Tuning a minibinder against a CENP-V/GFA domain protein

We start with a 67-residue minibinder of three helices, the first two of which lie against a CENP-V/GFA domain-containing protein from Geminigeraceae. Nothing here is measured: structures and effects on binding are all a model's predictions.

Here is the target: MSSYSCICGKVKVEYSGNPMFVAYCHCVECRKTCAAPYFHGSGFPKDNVKIVNGESTGSFAAKQMPRHFCKDCGTYVYGNAGEFYVLPCGLMDKPPAAQFHIWTSEKAIPVLPEDGLPRFEQGPK

And here is the starting binder: GLNVNTENPRADAAAIMLMLIGDMSSEDRRELYRLNAEVQRTGSREAFRAFLRVAEAIDAKIRRAQQ

Predicted structure:
């Protein structure tokens, strides 16, 4: 069992098992959600995730998925993608390595790193 | 058919999971997740072949249901 918390410690996310996927996402929504040039995220089945003090989150609908933040400190703590949660790897002590880049058509950085990872202009097809 | 082949078993299996997850039944999702977990643990071509065989059957089922 691994876990992370928001900046103020009120919201904690516990997770277990292997991620279904780990991606660098370059879409505009992820970039705005995190105020970052791209997002390192991982998908976990909902059964593998427990949201502790989830009543302390606010959320808002976004085009891709509802996104949940701590109401007190603003930390983005997870996205609810229906069948799975998207967990921000930047909050993890031991983030899993990304396996591919998605939404590179919306990238903010002019040249992607030469990391050998597959690149998808949107999602995998 | 599934059109991801980077010769990286871990990345290929993860990409296929992302492609199919919204359309699978709960039972199929659990089975494919288990096979994906073995690919992620080992990185082996044998684990990926087993995963891919099941993923292709699931994909074909999904495509038939959409016709």
């Amino acid at each position: 069992m691994s876990s992370y918390s928001c900046i103020c410690g009120k919201v904690k996310v516990e997770y277990s098992g292997n991620p279904m996927f780990v991606a660098y996402c370059h879409c505009v929504e992820c970039r705005k959600t995190c105020a970052a040039p791209y997002f390192h995220g991982s998908g976990f089945p909902k059964d593998n995730v427990k949201i502790v003090n989830g009543e302390s989150t606010g959320s808002f609908a976004a085009k891709q998925m509802p996104r949940h933040f701590c109401k007190d400190c603003g930390t983005y703590v997870y996205g609810n993608a229906g069948e799975f949660y998207v967990l921000p790897c930047g909050l993890m002590d031991k983030p899993p390595a990304a396996q591919f880049h998605i939404w590179t058509s919306e990238k903010a950085i002019p040249v992607l790193p030469e990391d050998g990872l597959p690149r998808f202009e949107q999602g995998p097809k | 058919g599934l059109n991801v082949n980077t010769e990286n078993p871990r990345a290929d299996a993860a990409a296929i999971m992302l492609m199919l997850i919204g359309d699978m039944s709960s039972e199929d999702r659990r089975e494919l997740y288990r096979l994906n977990a073995e690919v992620q643990r080992t990185g082996s071509r044998e684990a990926f072949r087993a995963f891919l065989r099941v993923a292709e059957a699931i994909d074909a089922k999904i495509r038939r249901a959409q016709q």

Helix 1 runs across the target's strand residues M20, F21 and F100 and reaches a loop stretch containing P118, F120 and P124. Helix 2 adds polar contacts with the target's N18, N48, E83, Q99 and the backbone of M20. Every swap is in the binder, and each trial is compared with the best so far, which we call the working design.

Trial 1. We begin with A14E and Q40N. The binder's A14 rests against the target's F21, and its Q40 hydrogen-bonds to the target's Q99. The pair ranks far lower, and the model cannot place the binder reliably. Burying a charge beside an aromatic ring could be costly, as could shortening a hydrogen-bonding side chain.

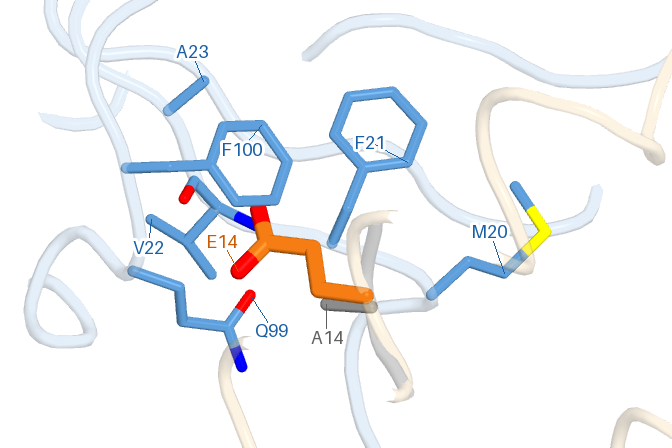
A14E (old side chain gray, new orange) is overlaid on the earlier pose by target M20, F21 and F100 (blue). Dashes in these pictures mark polar contacts in a single prediction; the text goes by what most predictions agree on, which may be fewer bonds.

Trial 2. Next come A14F, again facing the target's F21, and Y33I, replacing a tyrosine that touches target M20 and P45 and hydrogen-bonds to N48 and the N18 backbone. Predicted binding is greatly reduced, with no dependable placement. Phenylalanine may be too big at 14, or isoleucine a poor substitute for a flat ring.

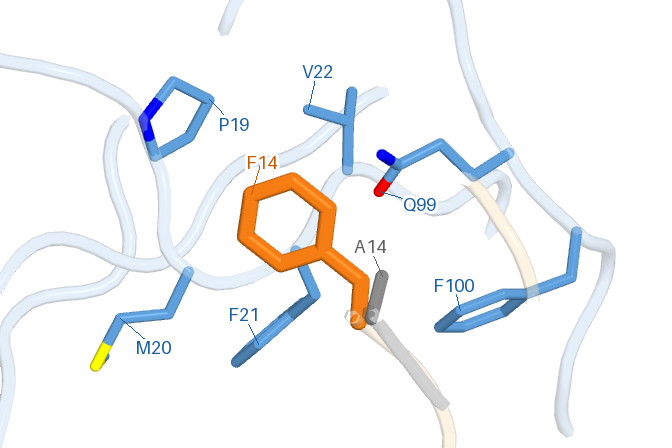
A14F is overlaid on the earlier pose near target M20, F21 and F100.

Trial 3. Y33F alone removes the hydroxyl from that same tyrosine. It ranks lower. The hydrogen bonds go and the binder shifts, so its ring meets target M20, E83 and F84, while helix 1 loses some contact with target M20, P124 and K125. In this setting, the hydroxyl seems to help hold the pose.

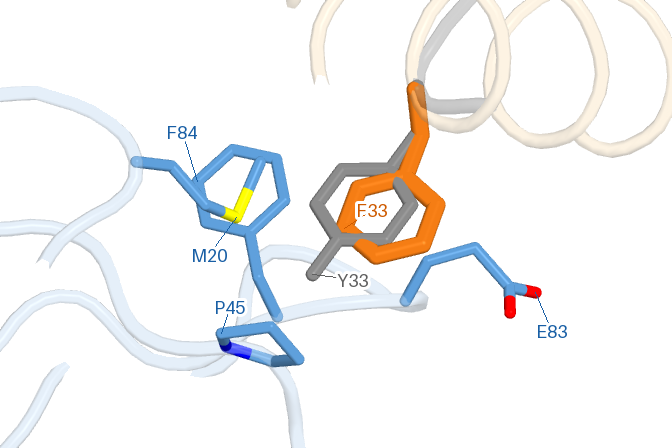
Y33F appears with target M20, P45, E83 and F84, the old binder overlaid on the new pose.

Trial 4. A14R puts a long, charged side chain where alanine meets the target's F21. This is predicted to be strongly deleterious, and the binder's position becomes uncertain. A single swap is responsible this time, and the simplest reading is lack of room.

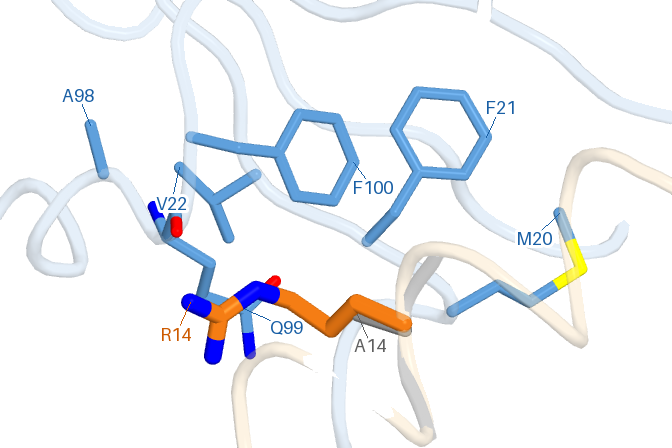
A14R is overlaid on the earlier pose near target F21, Q99 and F100.

Trial 5. Now take A15I with G22S. A15 touches the target's F100, F120 and P124, while G22 has no stable contact. Predicted binding is improved, and both swaps enter the working design. I15 keeps those partners and adds target P118, and the binder's A14 now reaches target Q99. S22 stays off the interface, so fuller packing among these nonpolar rings is the likelier cause, though neither swap is tested alone.

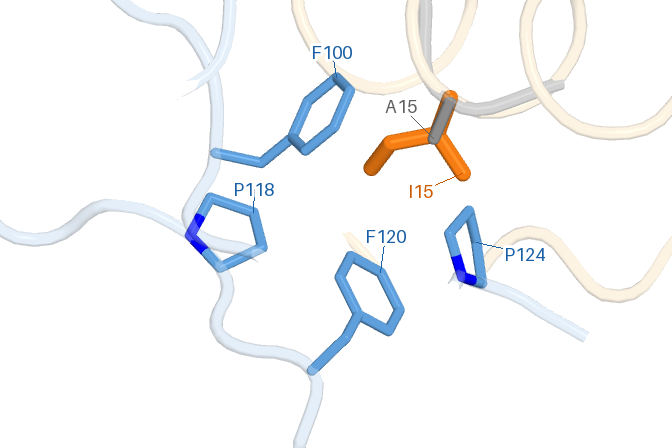
A15I is shown among target F100, P118, F120 and P124.

Trial 6. Q40R replaces a glutamine that now touches the target's N18 as well as hydrogen-bonding to Q99. The variant ranks lower. Arginine lies against target M20 instead, and the binder's A14 also loses Q99. Glutamine's length and neutral amide probably suit this spot better.

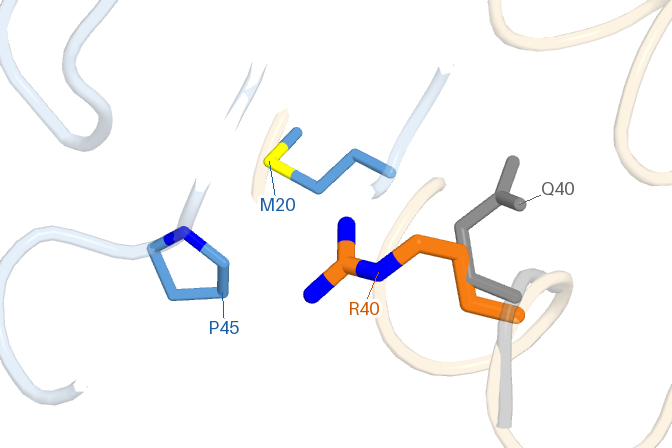
Q40R appears with target M20 and P45, the old binder overlaid on the new pose.

Trial 7. We pair A14G with Y33F. The alanine touches target F21 and Q99, and the tyrosine still has its original partners around M20 and P45. Together they rank higher, and both are kept. G14 only grazes the target, F33 retains M20 and P45, and the binder's N36 and Q40 gain contacts with target M20. Since Y33F alone ranked lower earlier, perhaps glycine lets the helices settle closer, although the background has also changed.

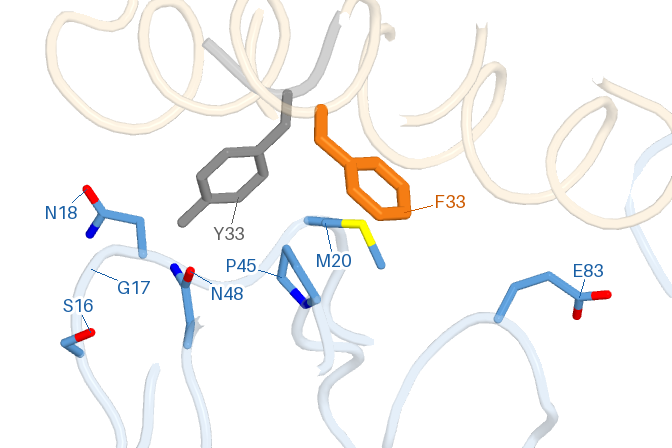
Y33F is shown near target N18, M20, P45 and N48.

Trial 8. G14Y puts a large ring where glycine skims the target's M20, F21, Q99 and F100. Predicted binding is sharply reduced, and no convincing complex emerges. As with the other large residues tried here, crowding is the probable explanation.

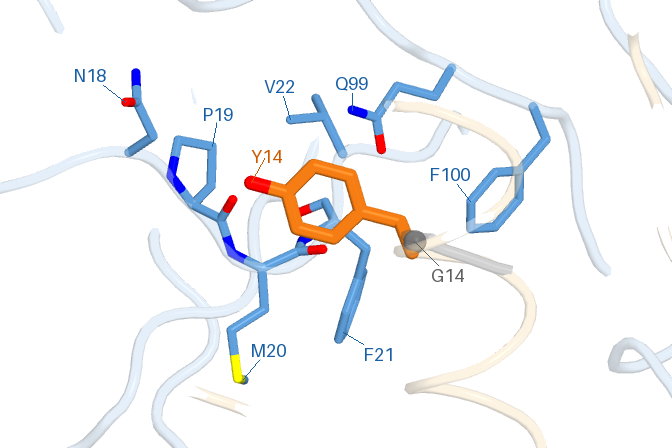
G14Y is overlaid on the earlier pose near target M20, F21, Q99 and F100.

Trial 9. A11T enlarges an alanine that currently touches the target's Q99. The swap is predicted to be beneficial and joins the working design. Threonine contacts both target Q99 and P118, and the backbone of the binder's R10 gains a hydrogen bond to Q99. A small branched side chain apparently fills the gap and steadies this end of helix 1.

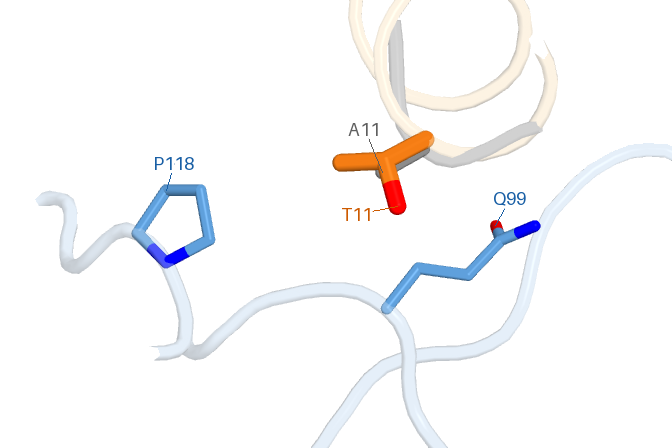
A11T is shown with target Q99 and P118.

Trial 10. Here we have L18Q and F33Y. The binder's L18 nestles among target F21, F100, I102 and P124, and its F33 meets target M20 and P45. The combination ranks lower. Q18 loses I102, while Y33 keeps its packing and adds a hydrogen bond to the target's E83 backbone. A polar amide in a greasy patch is the natural suspect, but the tyrosine may contribute.

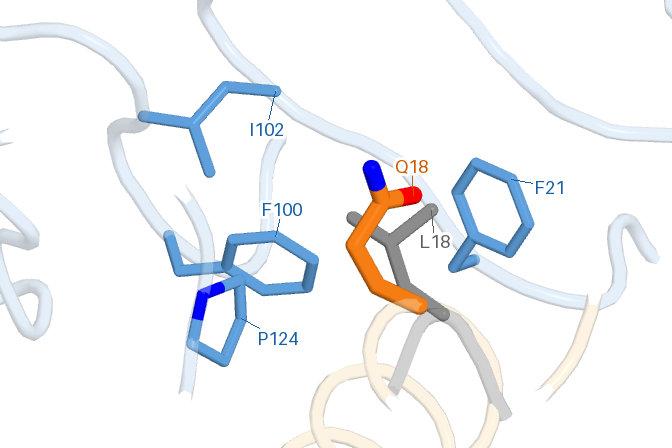
L18Q is shown among target F21, F100, I102 and P124.

Trial 11. M19Q and I21V alter binder residues that touch, respectively, the target's P124 and K125 and its M20 and F84. Predicted binding is reduced. Glutamine hydrogen-bonds to the P124 backbone but lets go of K125, and the shorter valine no longer reaches M20. Either loss of packing could account for it.

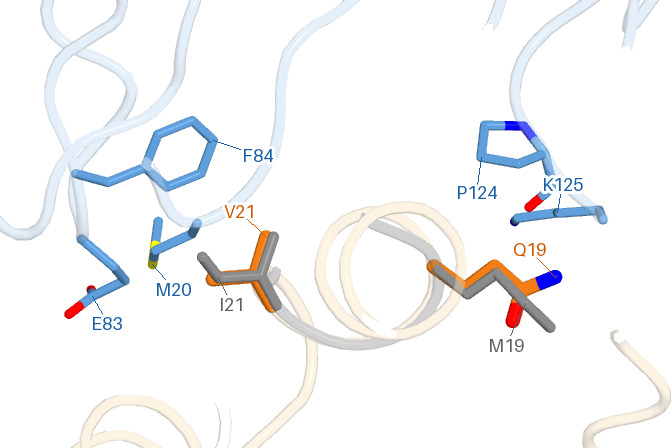
M19Q and I21V appear with target M20, F84, P124 and K125.

Trial 12. M17F and F33W enlarge binder residues that both lean on the target's M20, with F33 also touching P45. This ranks much lower. Both rings still contact M20, and tryptophan adds target N48 and a hydrogen bond to the N18 backbone, while the binder's N36 loses its packing with M20. The contacts hardly explain so large a drop, though crowding is possible.

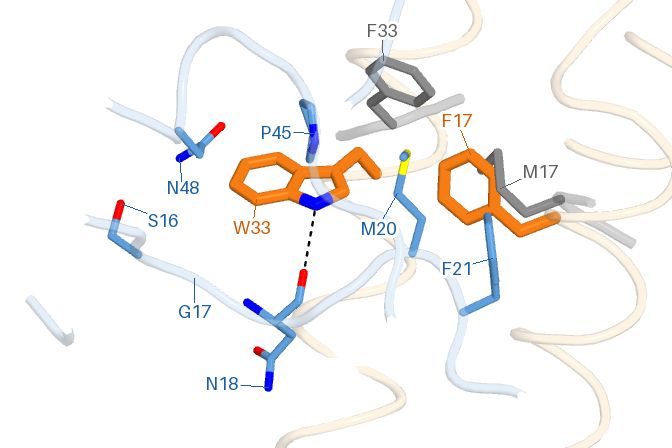
F33W and M17F appear with target N18, M20, P45 and N48.

Trial 13. M19Q returns at the target's P124 and K125, now alongside V4G, in a binder loop position without a regular partner. Predicted binding is essentially unchanged, so neither is kept. Glutamine holds both contacts and hydrogen-bonds to the K125 backbone, and the binder's N3 reaches target P124. This apparent tolerance points toward I21V as the cost in trial 11, without proving it.

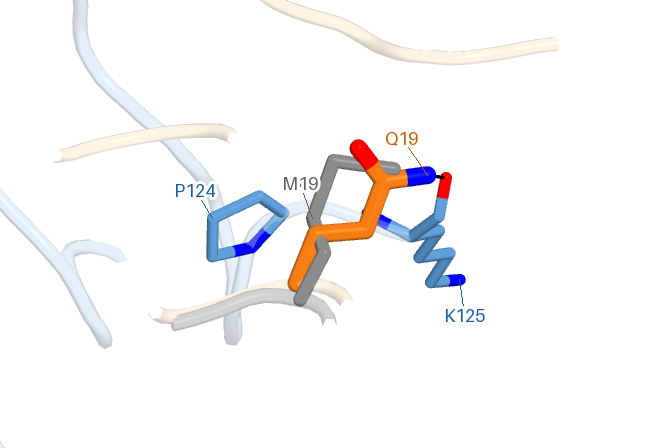
M19Q is shown with target P124 and K125.

Trial 14. R53K changes a helix 3 residue with no lasting target contact. It is predicted to be neutral and is not adopted. Lysine also stays clear of the target and preserves the charge, so presumably little changes.

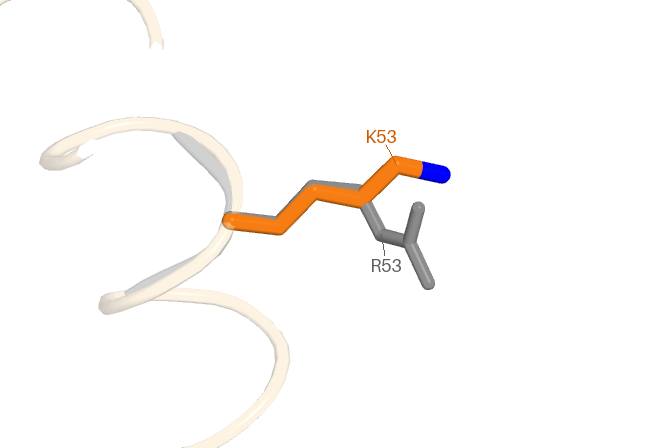
R53K is shown, with no target residue close enough to draw.

Trial 15. M19P and F33M replace the binder's contacts with target P124 and K125, and with target M20 and P45. The variant ranks far lower, and the model finds no trustworthy arrangement. Proline lacks the backbone hydrogen a helix needs, and methionine gives up a rigid ring; either could be responsible.

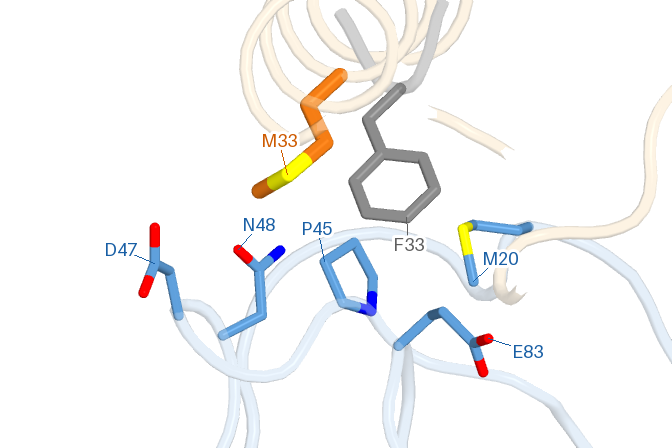
F33M is overlaid on the earlier pose near target M20, P45 and N48.

Trial 16. Consider R29N with Q40L. R29 lies against the target's E83, and Q40 touches target N18 and hydrogen-bonds to Q99 and the M20 backbone. The pair is predicted to be strongly deleterious. N29 scarcely reaches the target, L40 keeps only N18, and the binder's T11, I15 and N36 lose contacts too. Leucine's side chain cannot hydrogen-bond, which may loosen the whole interface, but losing arginine beside an acidic residue could also matter.

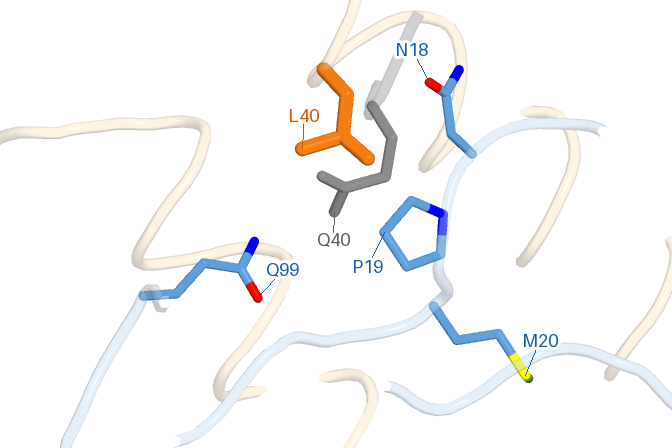
Q40L is shown near target N18, P19, M20 and Q99.

Trial 17. I58V trims a helix 3 side chain that has no consistent target partner. It ranks about the same, and the working design stands. Valine makes no steady contact either, and the fold seems to tolerate the missing carbon.

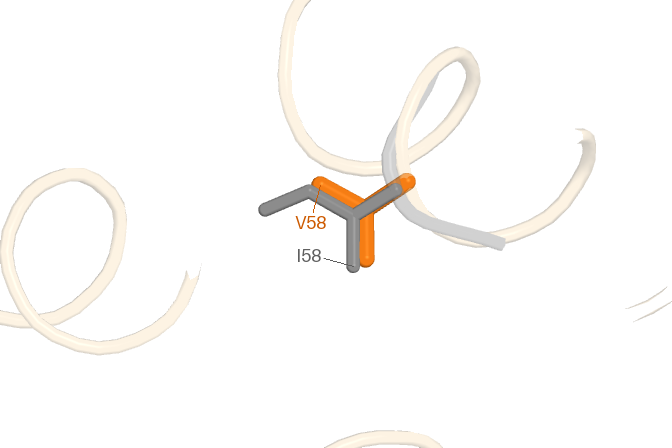
I58V is shown, with no target residue close enough to draw.

Trial 18. We turn to R10L and N36V. R10 hydrogen-bonds through its backbone to the target's Q99, and N36 touches target M20 and hydrogen-bonds to its backbone. Predicted binding is heavily reduced. Both new side chains lie against M20, those hydrogen bonds vanish, and the binder shifts, pulling its T11 and I15 off target P118. New nonpolar contacts form elsewhere, but they seem a poor trade for directional bonds.

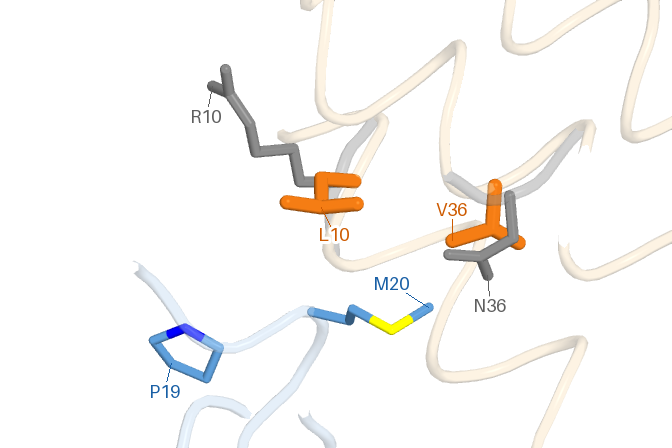
N36V and R10L appear with target P19 and M20, the old binder overlaid on the new pose.

Trial 19. S25T adds a methyl group in a binder loop that makes no stable target contact at this position. The swap is predicted to be neutral and is left out. Threonine remains off the interface; the binder's I15 loses target P118, for no obvious reason and at no evident cost.

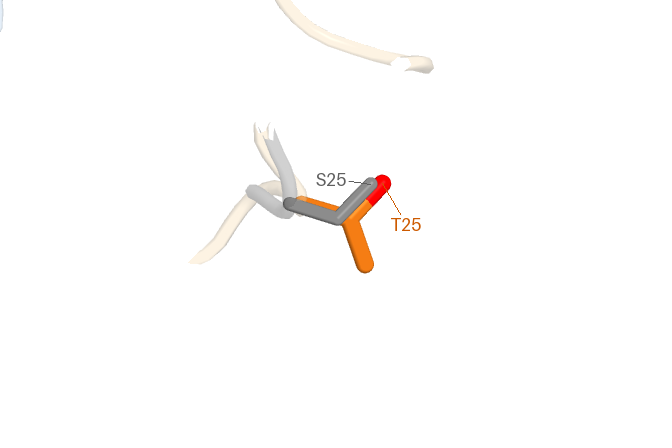
S25T is shown, with no target residue close enough to draw.

The best design is the one from trial 9, carrying A11T, A14G, A15I, G22S and Y33F. It ranks far higher than the start, and its interface is confidently predicted.

Here is its sequence: GLNVNTENPRTDAGIIMLMLISDMSSEDRRELFRLNAEVQRTGSREAFRAFLRVAEAIDAKIRRAQQ

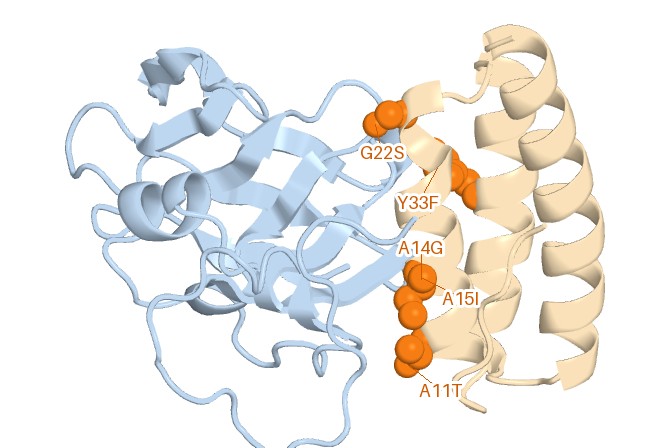
The final complex shows the target in pale blue, the binder in pale orange and the changed side chains as orange spheres.

So what does this target want? The predictions favor nonpolar binder side chains, I15 and L18, against the target's patch of F21, F100, I102, P118, F120 and P124, with a modest threonine at 11 bridging target Q99 and P118. Binder position 14 should stay tiny, since every variant with a large residue there loses its predicted pose.

Around the target's M20, they favor the binder's M17, I21 and an aromatic ring at 33, with phenylalanine preferred when paired with G14. The binder's N36 and Q40 supply amides for the target's M20 backbone and Q99, and its R29 sits by target E83. Binder position 19 appears to accept glutamine, and conservative swaps away from the interface make little difference.

The predictions argue against bulk at 14, arginine at 40 and replacing the hydrogen-bonding amides with greasy residues. They also counsel caution with proline in helix 1, a polar residue at 18 and extra bulk around the target's M20, though most of these warnings rest on paired swaps.